Client: The target is a DNA-directed RNA polymerase sigma-70 factor from Streptosporangiaceae, perhaps only one domain of it. Sigma factors guide RNA polymerase to promoters. Its sequence is: MTISREVIEVDDATLIERSLNEPEIFAVLFDRHAPLLHRYVTRRLGPSEAEDVVADTFLAAFQRRGDYDRGRSDARPWLYGIASNLIGKRRRTETNLYRAYIRSGVHPAEIPGRQLEDGVNTLAVNRPLARALLGLARADRDVLLLVAWAELSYQEVADALAIPPGTVASRLNRARLQIRQALSQEERGE
The binder is a nanobody, numbered sequentially along its chain. The starting sequence is: QVQLVESGGGLVQAGGSLRLSCAASGSISIILFVGWYRQAPGKERELVAAIRWRGDSRYYADSVKGRFTISRDNAKNTVYLQMNSLKPEDTAVYYCAAFALGRRGIYWGQGTQVTVSS

Predicted starting complex, target first:
């Protein structure tokens, strides 16, 4: 099916509203967001779990689309919020993925990255970074990775996780410091 | 490439039942979930039901809850829509669609006609 060019150009809120009466329009939301969401979840849980989480995210989003806040033109906080809850239900899978990577040195997915403030590089997961990530409290890891790998702003993370923006800032600062300290210790062989 | 082939449509009296089938082939490993859509004459296409390709999560539109059941046979790579207690308002062309992580986000079947007589 070919979606018209006008629909492709509208914001997420309009797509979701239209999907109430034209459910095929929801496919535009899926096309727009599923590839990046899949990449994010693959980095968090590995490729086999990522397919399941992405599918469950969009099914839940479809079921809940009538409750979407029309004033929010960007649905990423909503979608990544749903995904974060599903990732949270898979804590053992996340832990096992990083432990396996620490043992073997091979991450199952190639993940494009960007630099965080203070020089923390998330371009590729390596053994020192994997160890540092496992050392974070889960709440701090969620905030860090939503910023670094999902490229959400602080406010968008606050919205996604339903926490105050100040809590986002404090968790992120704590995570960055802990990561930087862990990476310095690895470099020195400590 | 994913290919989808629908079957099972036809003419049925109100109160009757039909079972639609959607057989998937090709690069089926990339499918996330399969949905059944319908389009009645003069109306826009609507999603009726959906099922996760791997797992048991399901969706139903309010207009069909309790009457329609979506299911999957993994051995045949086939998704079914069991339609019970059919009403004239269910008359439409029914399409299956696969939501996938391939070059396209959605792959469509050709459609199968369902006609419910009063």
């Amino acid at each position: 099916m070919t979606i018209s060019r006008e629909v492709i150009e509208v914001d997420d809120a309009t797509l979701i509203e239209r999907s109430l009466n034209e459910p095929e329009i929801f496919a535009v939301l899926f096309d727009r967001h599923a590839p990046l969401l899949h990449r994010y979840v693959t980095r968090r849980l590995g490729p086999s779990e990522a397919e399941d989480v992405v599918a469950d995210t969009f099914l839940a989003a479809f079921q809940r689309r009538g409750d979407y806040d029309r004033g929010r033109s960007d649905a990423r906080p909503w979608l990544y919020g749903i995904a974060s809850n599903l990732i949270g239900k898979r804590r053992r899978t996340e832990t096992n993925l990083y432990r396996a990577y620490i043992r073997s040195g091979v991450h199952p997915a190639e993940i494009p990255g960007r630099q965080l403030e203070d020089g923390v590089n998330t371009l590729a997961v390596n053994r020192p970074l994997a160890r540092a990530l496992l050392g974070l409290a889960r709440a701090d890891r969620d905030v860090l990775l939503l910023v670094a790998w999902a490229e959400l702003s602080y406010q968008e993370v606050a919205d996604a996780l339903a926490i105050p923006p100040g809590t986002v800032a404090s968790r992120l600062n704590r995570a960055r410091l802990q990561i930087r300290q862990a990476l310095s210790q690895e470099e020195r062989g400590e | 490439q994913v290919q989808l082939v629908e079957s099972g449509g036809g003419l049925v009296q109100a109160g009757g039942s039909l079972r639609l089938s959607c057989a998937a082939s090709g690069s089926i490993s990339i499918i996330l979930f399969v949905g059944w859509y319908r389009q009645a004459p003069g109306k826009e296409r609507e999603l009726v039901a959906a099922i996760r390709w791997r797992g048991d999560s399901r969706y139903y539109a309010d207009s069909v809850k309790g009457r329609f059941t979506i299911s999957r046979d993994n051995a045949k790579n086939t998704v079914y829509l069991q339609m019970n207690s059919l009403k004239p308002e269910d008359t439409a062309v029914y399409y299956c669609a696969a939501f996938a992580l391939g070059r396209r986000g959605i792959y469509w079947g050709q459609g199968t006609q369902v006609t419910v007589s009063s």
How does it sit on the target?

Consultant: No placement of it can be trusted, so none of its residues can be assigned a contact. Everything I say about structure or binding is computed; no assay stands behind it.

Client: Take F33Y/Y59D first. F33 is in CDR1 and Y59 in CDR2, and neither has a known contact. True or false: this variant would outperform the best design so far in binding the target?

Consultant: False; it is predicted to underperform, so the starting design stays. Y33 and D59 have no reliable placement either. F33Y adds a hydroxyl to an aromatic ring, while Y59D swaps a ring for a negative charge. Without a dependable pose, the loss can't be assigned to either.

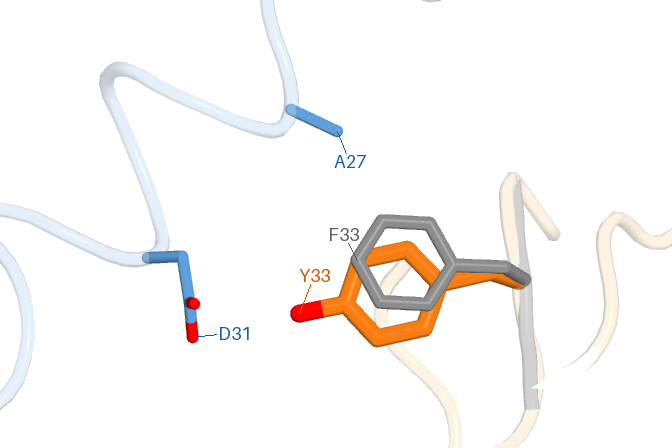
F33Y, with the old binder laid onto the new pose, near the target's A27 and D31; the old side chain is gray, the new one orange and the target blue. These views use one predicted model apiece and draw its polar contacts as dashes; the description keeps to bonds found in a majority of the models.

Client: Suppose S29Y/F99L were introduced into the starting design. S29 is in CDR1 and F99 in CDR3, again without known contacts. What would happen to its binding?

Consultant: It would probably weaken, so the start is kept. Y29 and L99 can't be placed with confidence. One mutation adds an aromatic ring and the other removes one, but the model doesn't show which matters.

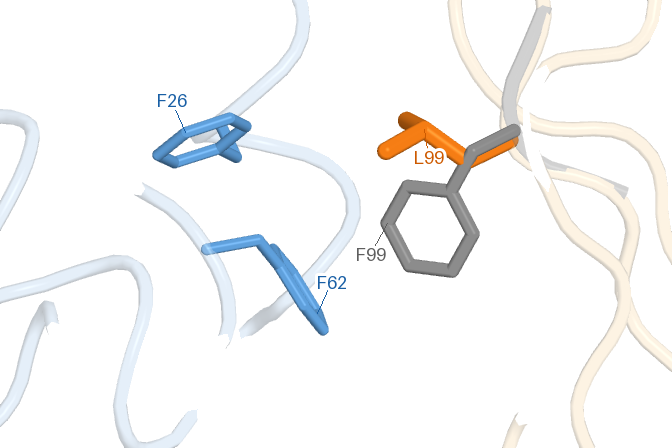
F99L, with the old binder laid onto the new pose, near the target's F26 and F62.

Client: Now I30S/F33I, both in CDR1 and both starting from residues with no dependable contact. Is this expected to increase the affinity of the binder for the target?

Consultant: Yes, an increase is expected, and both mutations carry forward. I33 now rests against the target's A55 and L59, while S30 has no lasting contact. The likely reason is that a greasy, unringed side chain suits that small nonpolar patch, though the pair was never separated.

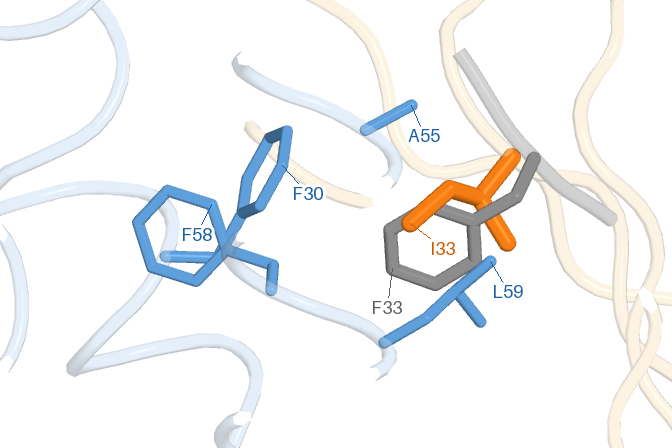
F33I beside the target's F30, A55, F58 and L59.

Client: With that pose in hand, consider L32S/Y59W. L32 in CDR1 lies against the target's F30, E51 and V54; Y59 in CDR2 lies against F62 and Q63. True or false: the variant would outperform the best design so far?

Consultant: False; the prediction is that it would underperform, and L32 and Y59 stay. Neither S32 nor W59 has a trustworthy position. Serine probably gives up nonpolar contact that leucine supplied, but the larger tryptophan ring could also be to blame.

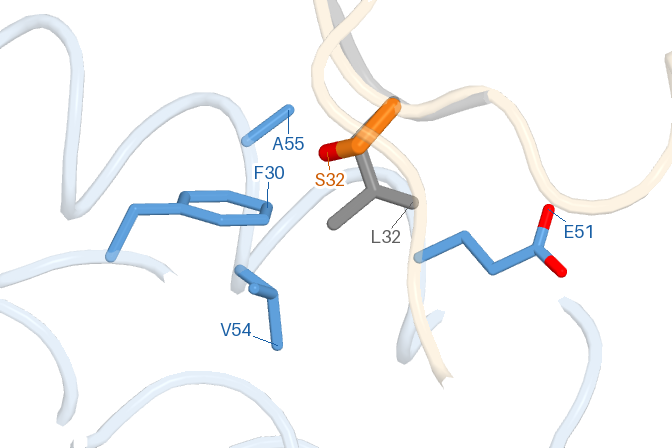
L32S beside the target's F30, E51, V54 and A55.

Client: Suppose R52S/R103E were introduced. R52 in CDR2 forms a salt bridge with the target's D56 and touches D52 and A55, but also sits close to the target's R90. R103 in CDR3 has no steady contact. What would happen to binding?

Consultant: It would likely improve by a large margin, so both mutations are kept. S52 only grazes A55, D56 and L59, and E103 still has no steady partner. Nearby, G55's backbone gains a hydrogen bond to the target's D52, and S57 now rests against D56. Relief from the positive charge of R90 may outweigh the lost salt bridge, but the contacts don't settle how much each mutation contributes.

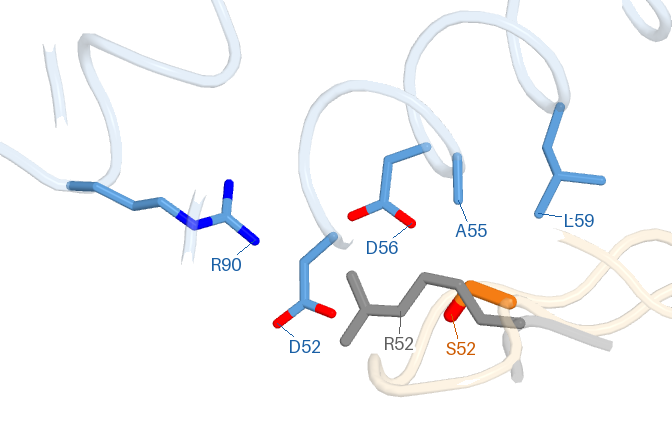
R52S beside the target's D52, A55, D56, L59 and R90.

Client: Next is A50I/S57H, both in CDR2. A50 lightly touches the target's L59; S57 hydrogen-bonds to D56 and rests against it. Is an increase in affinity expected?

Consultant: No; a large decrease is expected, and A50 and S57 remain. I50 reaches both L59 and F62, and H57 keeps the hydrogen bond and the contact with D56. On paper nothing is lost, so the contacts don't explain the drop. Both new side chains are bulkier, and crowding is one possibility.

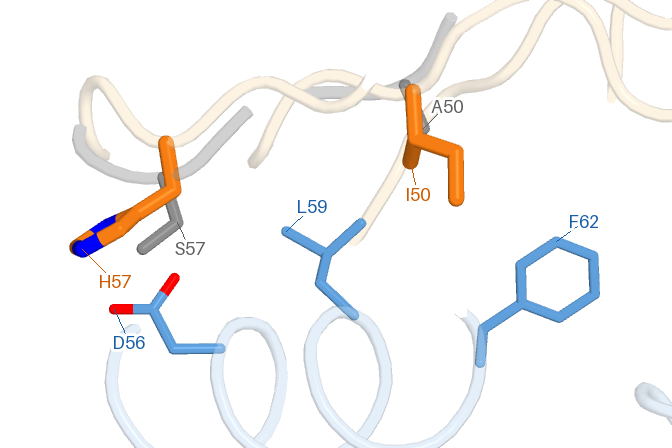
S57H and A50I beside the target's D56, L59 and F62.

Client: Consider S29F/R54H. S29 in CDR1 brushes the target's E51, and R54 in CDR2 forms a salt bridge with that same residue. True or false: the variant would outperform the best design so far?

Consultant: False; the two are predicted to tie, so the design is unchanged. F29 has no steady contact, and H54 still lies against E51 but without the salt bridge. Perhaps that salt bridge adds little here, although an effect of S29F could be masking its loss.

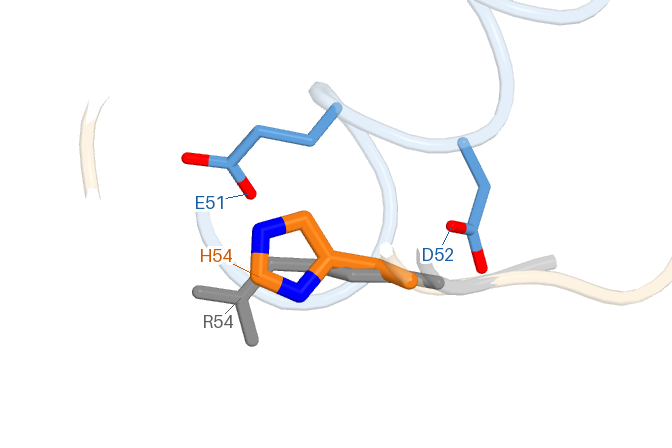
R54H beside the target's E51 and D52.

Client: Suppose I28T/R58T were introduced, in CDR1 and CDR2. Neither old residue has a steady contact with the target. What would happen to binding?

Consultant: Probably little change at all, and neither mutation is adopted. T28 remains without a steady partner, and T58 merely grazes the target's L59. That fits two positions at the margin of the modelled interface.

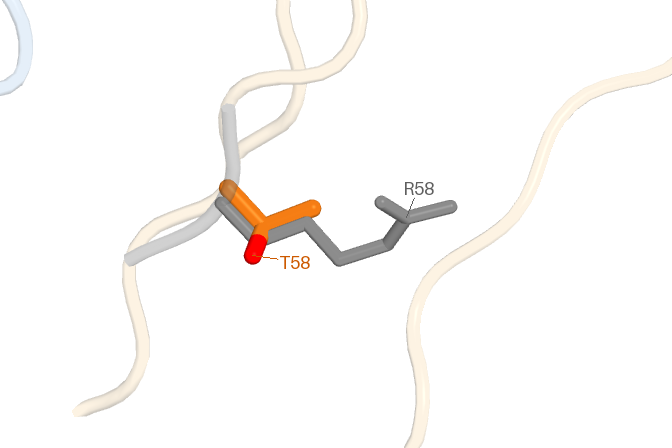
R58T, with no target residue close enough to be drawn.

Client: What about I33L/R58T? I33 in CDR1 lies against the target's A55 and L59, while R58 in CDR2 has no steady contact. Is an increase in affinity expected?

Consultant: No; a large decrease is expected, so I33 and R58 stay. L33 touches the same two residues, T58 grazes L59, and S57 no longer rests against D56. R58T also appeared in the tied variant with I28T, which casts suspicion on I33L without proving it. Leucine is as greasy as isoleucine but branches differently, so shape may matter.

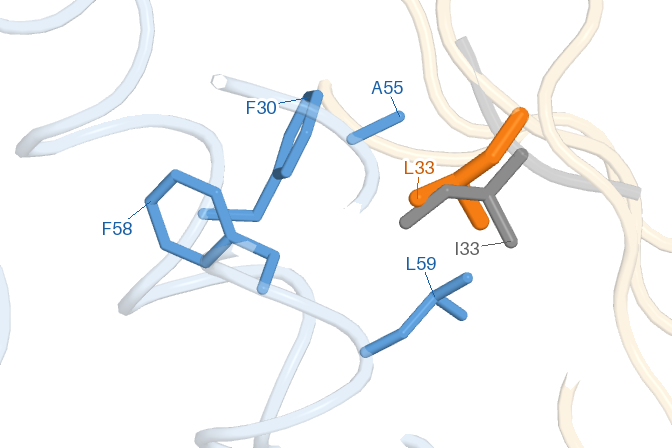
I33L beside the target's F30, A55, F58 and L59.

Client: Then S29T/I33V, both in CDR1. S29 brushes the target's E51, and I33 still covers A55 and L59. True or false: this variant would outperform the best design so far?

Consultant: False; it is predicted to underperform badly, and the design stands. T29 and V33 keep the same partners as before, so the contacts alone don't explain the loss. Valine is smaller than isoleucine and may fill the patch less well.

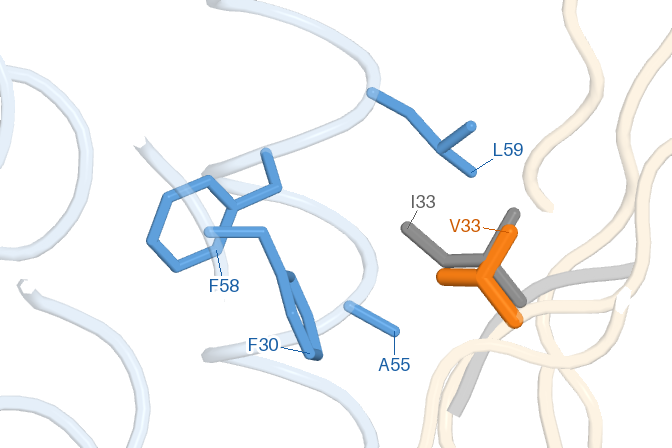
I33V beside the target's F30, A55, F58 and L59.

Client: Suppose I51S/L101I were introduced. I51 in CDR2 lightly touches the target's L59, and L101 in CDR3 lies against A34 and H38. What would happen to binding?

Consultant: It would probably weaken, so I51 and L101 are retained. S51 and I101 touch the same target residues as their predecessors. Serine is more polar than isoleucine, which may suit this position less, but the change at 101 can't be cleared.

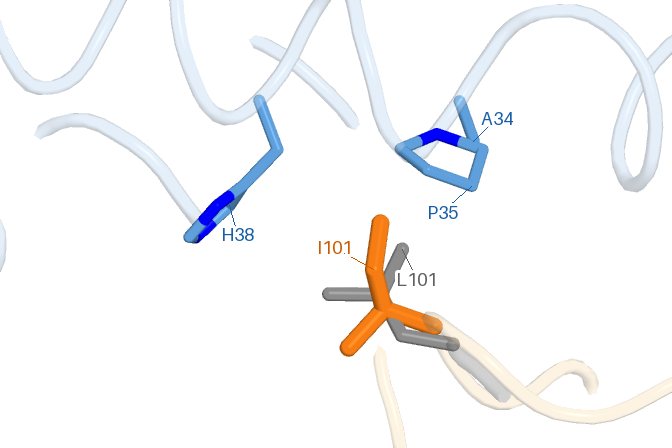
L101I beside the target's A34, P35 and H38.

Client: Is I33L/G102N expected to increase affinity? I33 is in its usual place on the target's A55 and L59; G102 in CDR3 has no steady contact.

Consultant: No; a large decrease is expected, and neither mutation is kept. L33 again covers A55 and L59, and N102 grazes D31. The binder's E44 gains contact with the target's N21, but Y59 loses F62. This is the second poor prediction containing I33L, each time with a different partner, so leucine looks doubtful here.

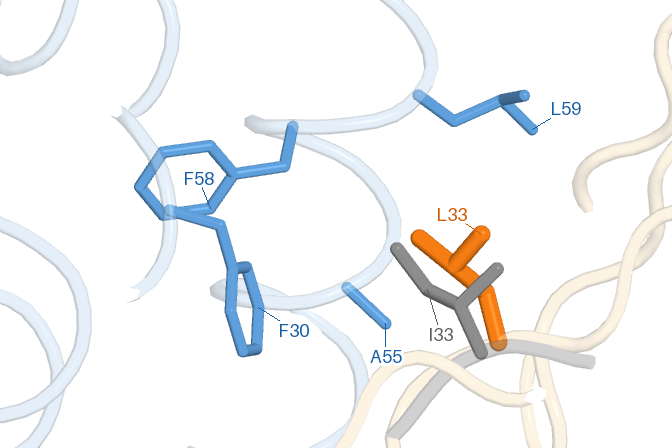
I33L beside the target's F30, A55, F58 and L59, in the variant that also carries G102N.

Client: Now I28T/I106T. I28 in CDR1 has no steady contact, and I106 in CDR3 rests on the target's A27. True or false: the variant would outperform the best design so far?

Consultant: True; it is predicted to outperform it, and both mutations carry forward. T106 still rests on A27 and adds a hydrogen bond to D31, while T28 remains without a steady contact. R45 gains contact with the target's E24. In exchange, the backbone hydrogen bonds from G55 to D52 and from G105 to D31 disappear, as does S57's packing against D56. Threonine's mix of methyl and hydroxyl probably suits a spot between an alanine and an acid.

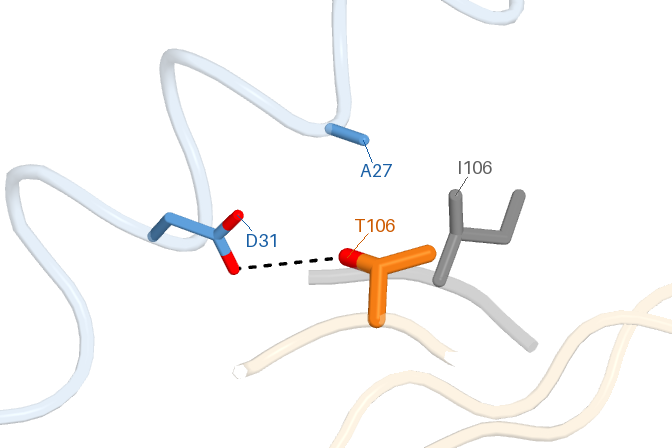
I106T beside the target's A27 and D31.

Client: Suppose S57E/R58F were introduced into that design. S57 in CDR2 hydrogen-bonds to the target's D56, and its neighbor R58 has no steady contact. What would happen to binding?

Consultant: It would probably weaken greatly, so S57 and R58 stay. E57 lies against the target's D56 and L59, with a hydrogen bond to D56 from its backbone; F58 grazes L59 and Q63. The binder's own D56 also comes close to the target's D56, and T106 loses both its contacts. More negative charge beside an acid is a likely handicap, though R58F may contribute.

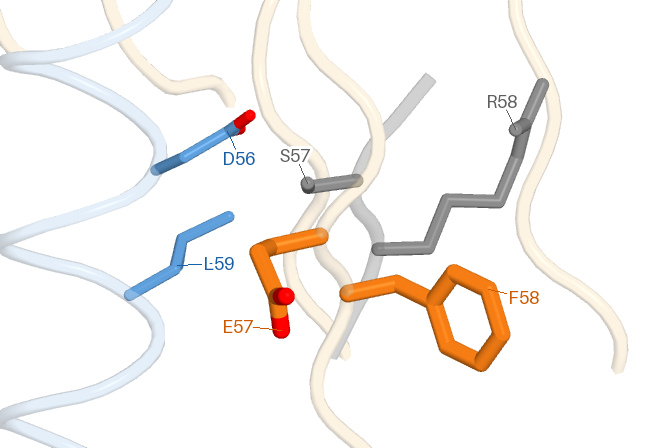
S57E and R58F beside the target's D56 and L59.

Client: Is V34M/D56G, in CDR1 and CDR2 of the binder, expected to increase affinity? Neither old residue has a steady contact with the target.

Consultant: No; no change is expected, and the design stays as it is. M34 and G56 still make no steady contact. In the framework, R45 forms a salt bridge with the target's E24, and E44 shifts from near E22 to N21. These rearrangements bring no predicted net gain.

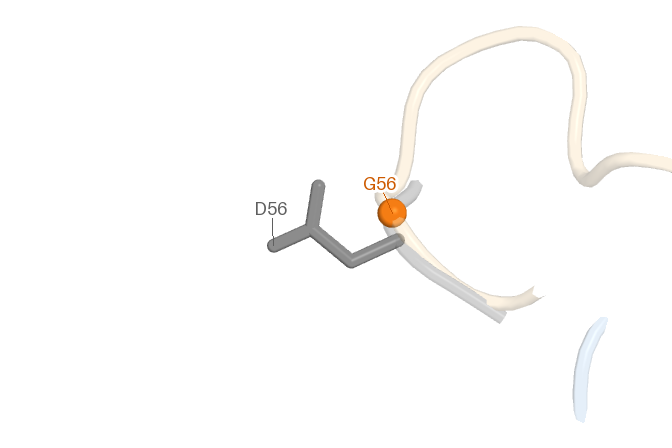
D56G in the binder, with no target residue close enough to be drawn.

Client: Consider G55N/L101N. G55 in CDR2 barely meets the target's D52, and L101 in CDR3 covers A34 and H38. True or false: the variant would outperform the best design so far?

Consultant: False; it is predicted to underperform by a wide margin, so G55 and L101 remain. N55 gains a hydrogen bond to the target's D56, and R54 lies against E51, but N101 keeps only H38. Polar asparagine is probably a poor match for A34, though G55N could share the blame.

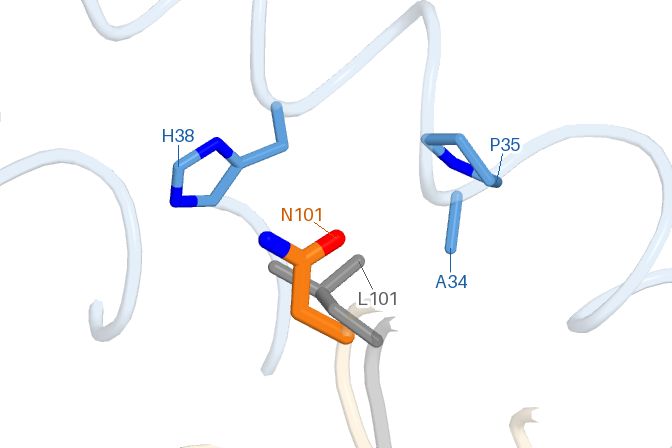
L101N beside the target's A34, P35 and H38.

Client: Suppose S57F/T106F were introduced. S57 hydrogen-bonds to the target's D56; T106 rests on A27 and hydrogen-bonds to D31. What would happen to binding?

Consultant: It would probably weaken greatly, and the design is unchanged. Neither F57 nor F106 can be placed with confidence. Phenylalanine can't replace either side chain's hydrogen bond, a likely reason for the loss, but the two effects aren't separated.

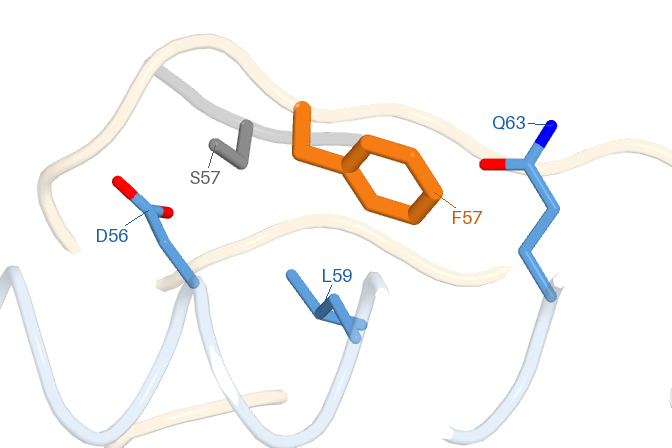
S57F beside the target's D56, L59 and Q63.

Client: Which design is best overall, then?

Consultant: The one carrying I28T, I30S, F33I, R52S, R103E and I106T, predicted to bind far better than the start and now confidently placed. Its sequence is: QVQLVESGGGLVQAGGSLRLSCAASGSTSSILIVGWYRQAPGKERELVAAISWRGDSRYYADSVKGRFTISRDNAKNTVYLQMNSLKPEDTAVYYCAAFALGERGTYWGQGTQVTVSS

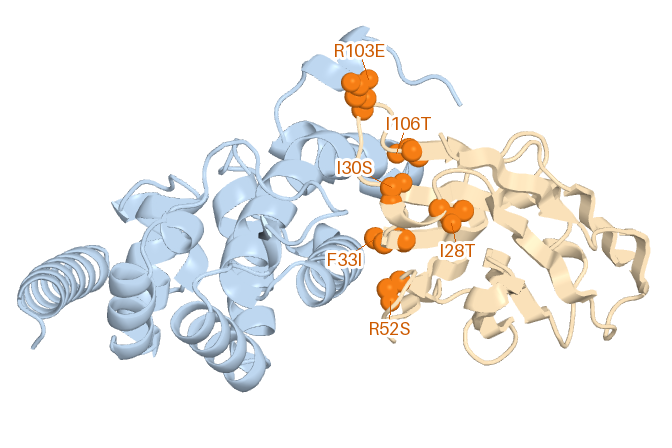
The whole final complex, with the target pale blue, the binder pale orange and the side chains that differ from the start as orange spheres.

Client: What does this target want from a binder?

Consultant: The predictions favor a greasy core ringed by polar and charged contacts. In the binder, L32 covers the target's F30 and V54, I33 covers A55 and L59, and L101 covers A34 and H38. Y59 and F99 add aromatic contact, Y59 with F62 and Q63, F99 with A27 and F30. Position 33 is the most consistent lesson: phenylalanine, leucine and valine all belong to designs predicted to be weaker than their isoleucine counterparts, though always alongside another mutation.

Around that core, the target is rich in acids. Small hydroxyl side chains serve well at S57, facing D56, and T106, facing D31. R54 pairs with E51, yet the tie with histidine suggests that salt bridge isn't essential. At 52, serine is favored over arginine, perhaps because R90 is near.

What to avoid is bulk or added negative charge at 57, a polar side chain at 101, and phenylalanine at 106. Each of those warnings comes from paired mutations, so they are leads rather than rules. Nor should contacts simply be counted: several variants keep or gain them and are still predicted to bind worse.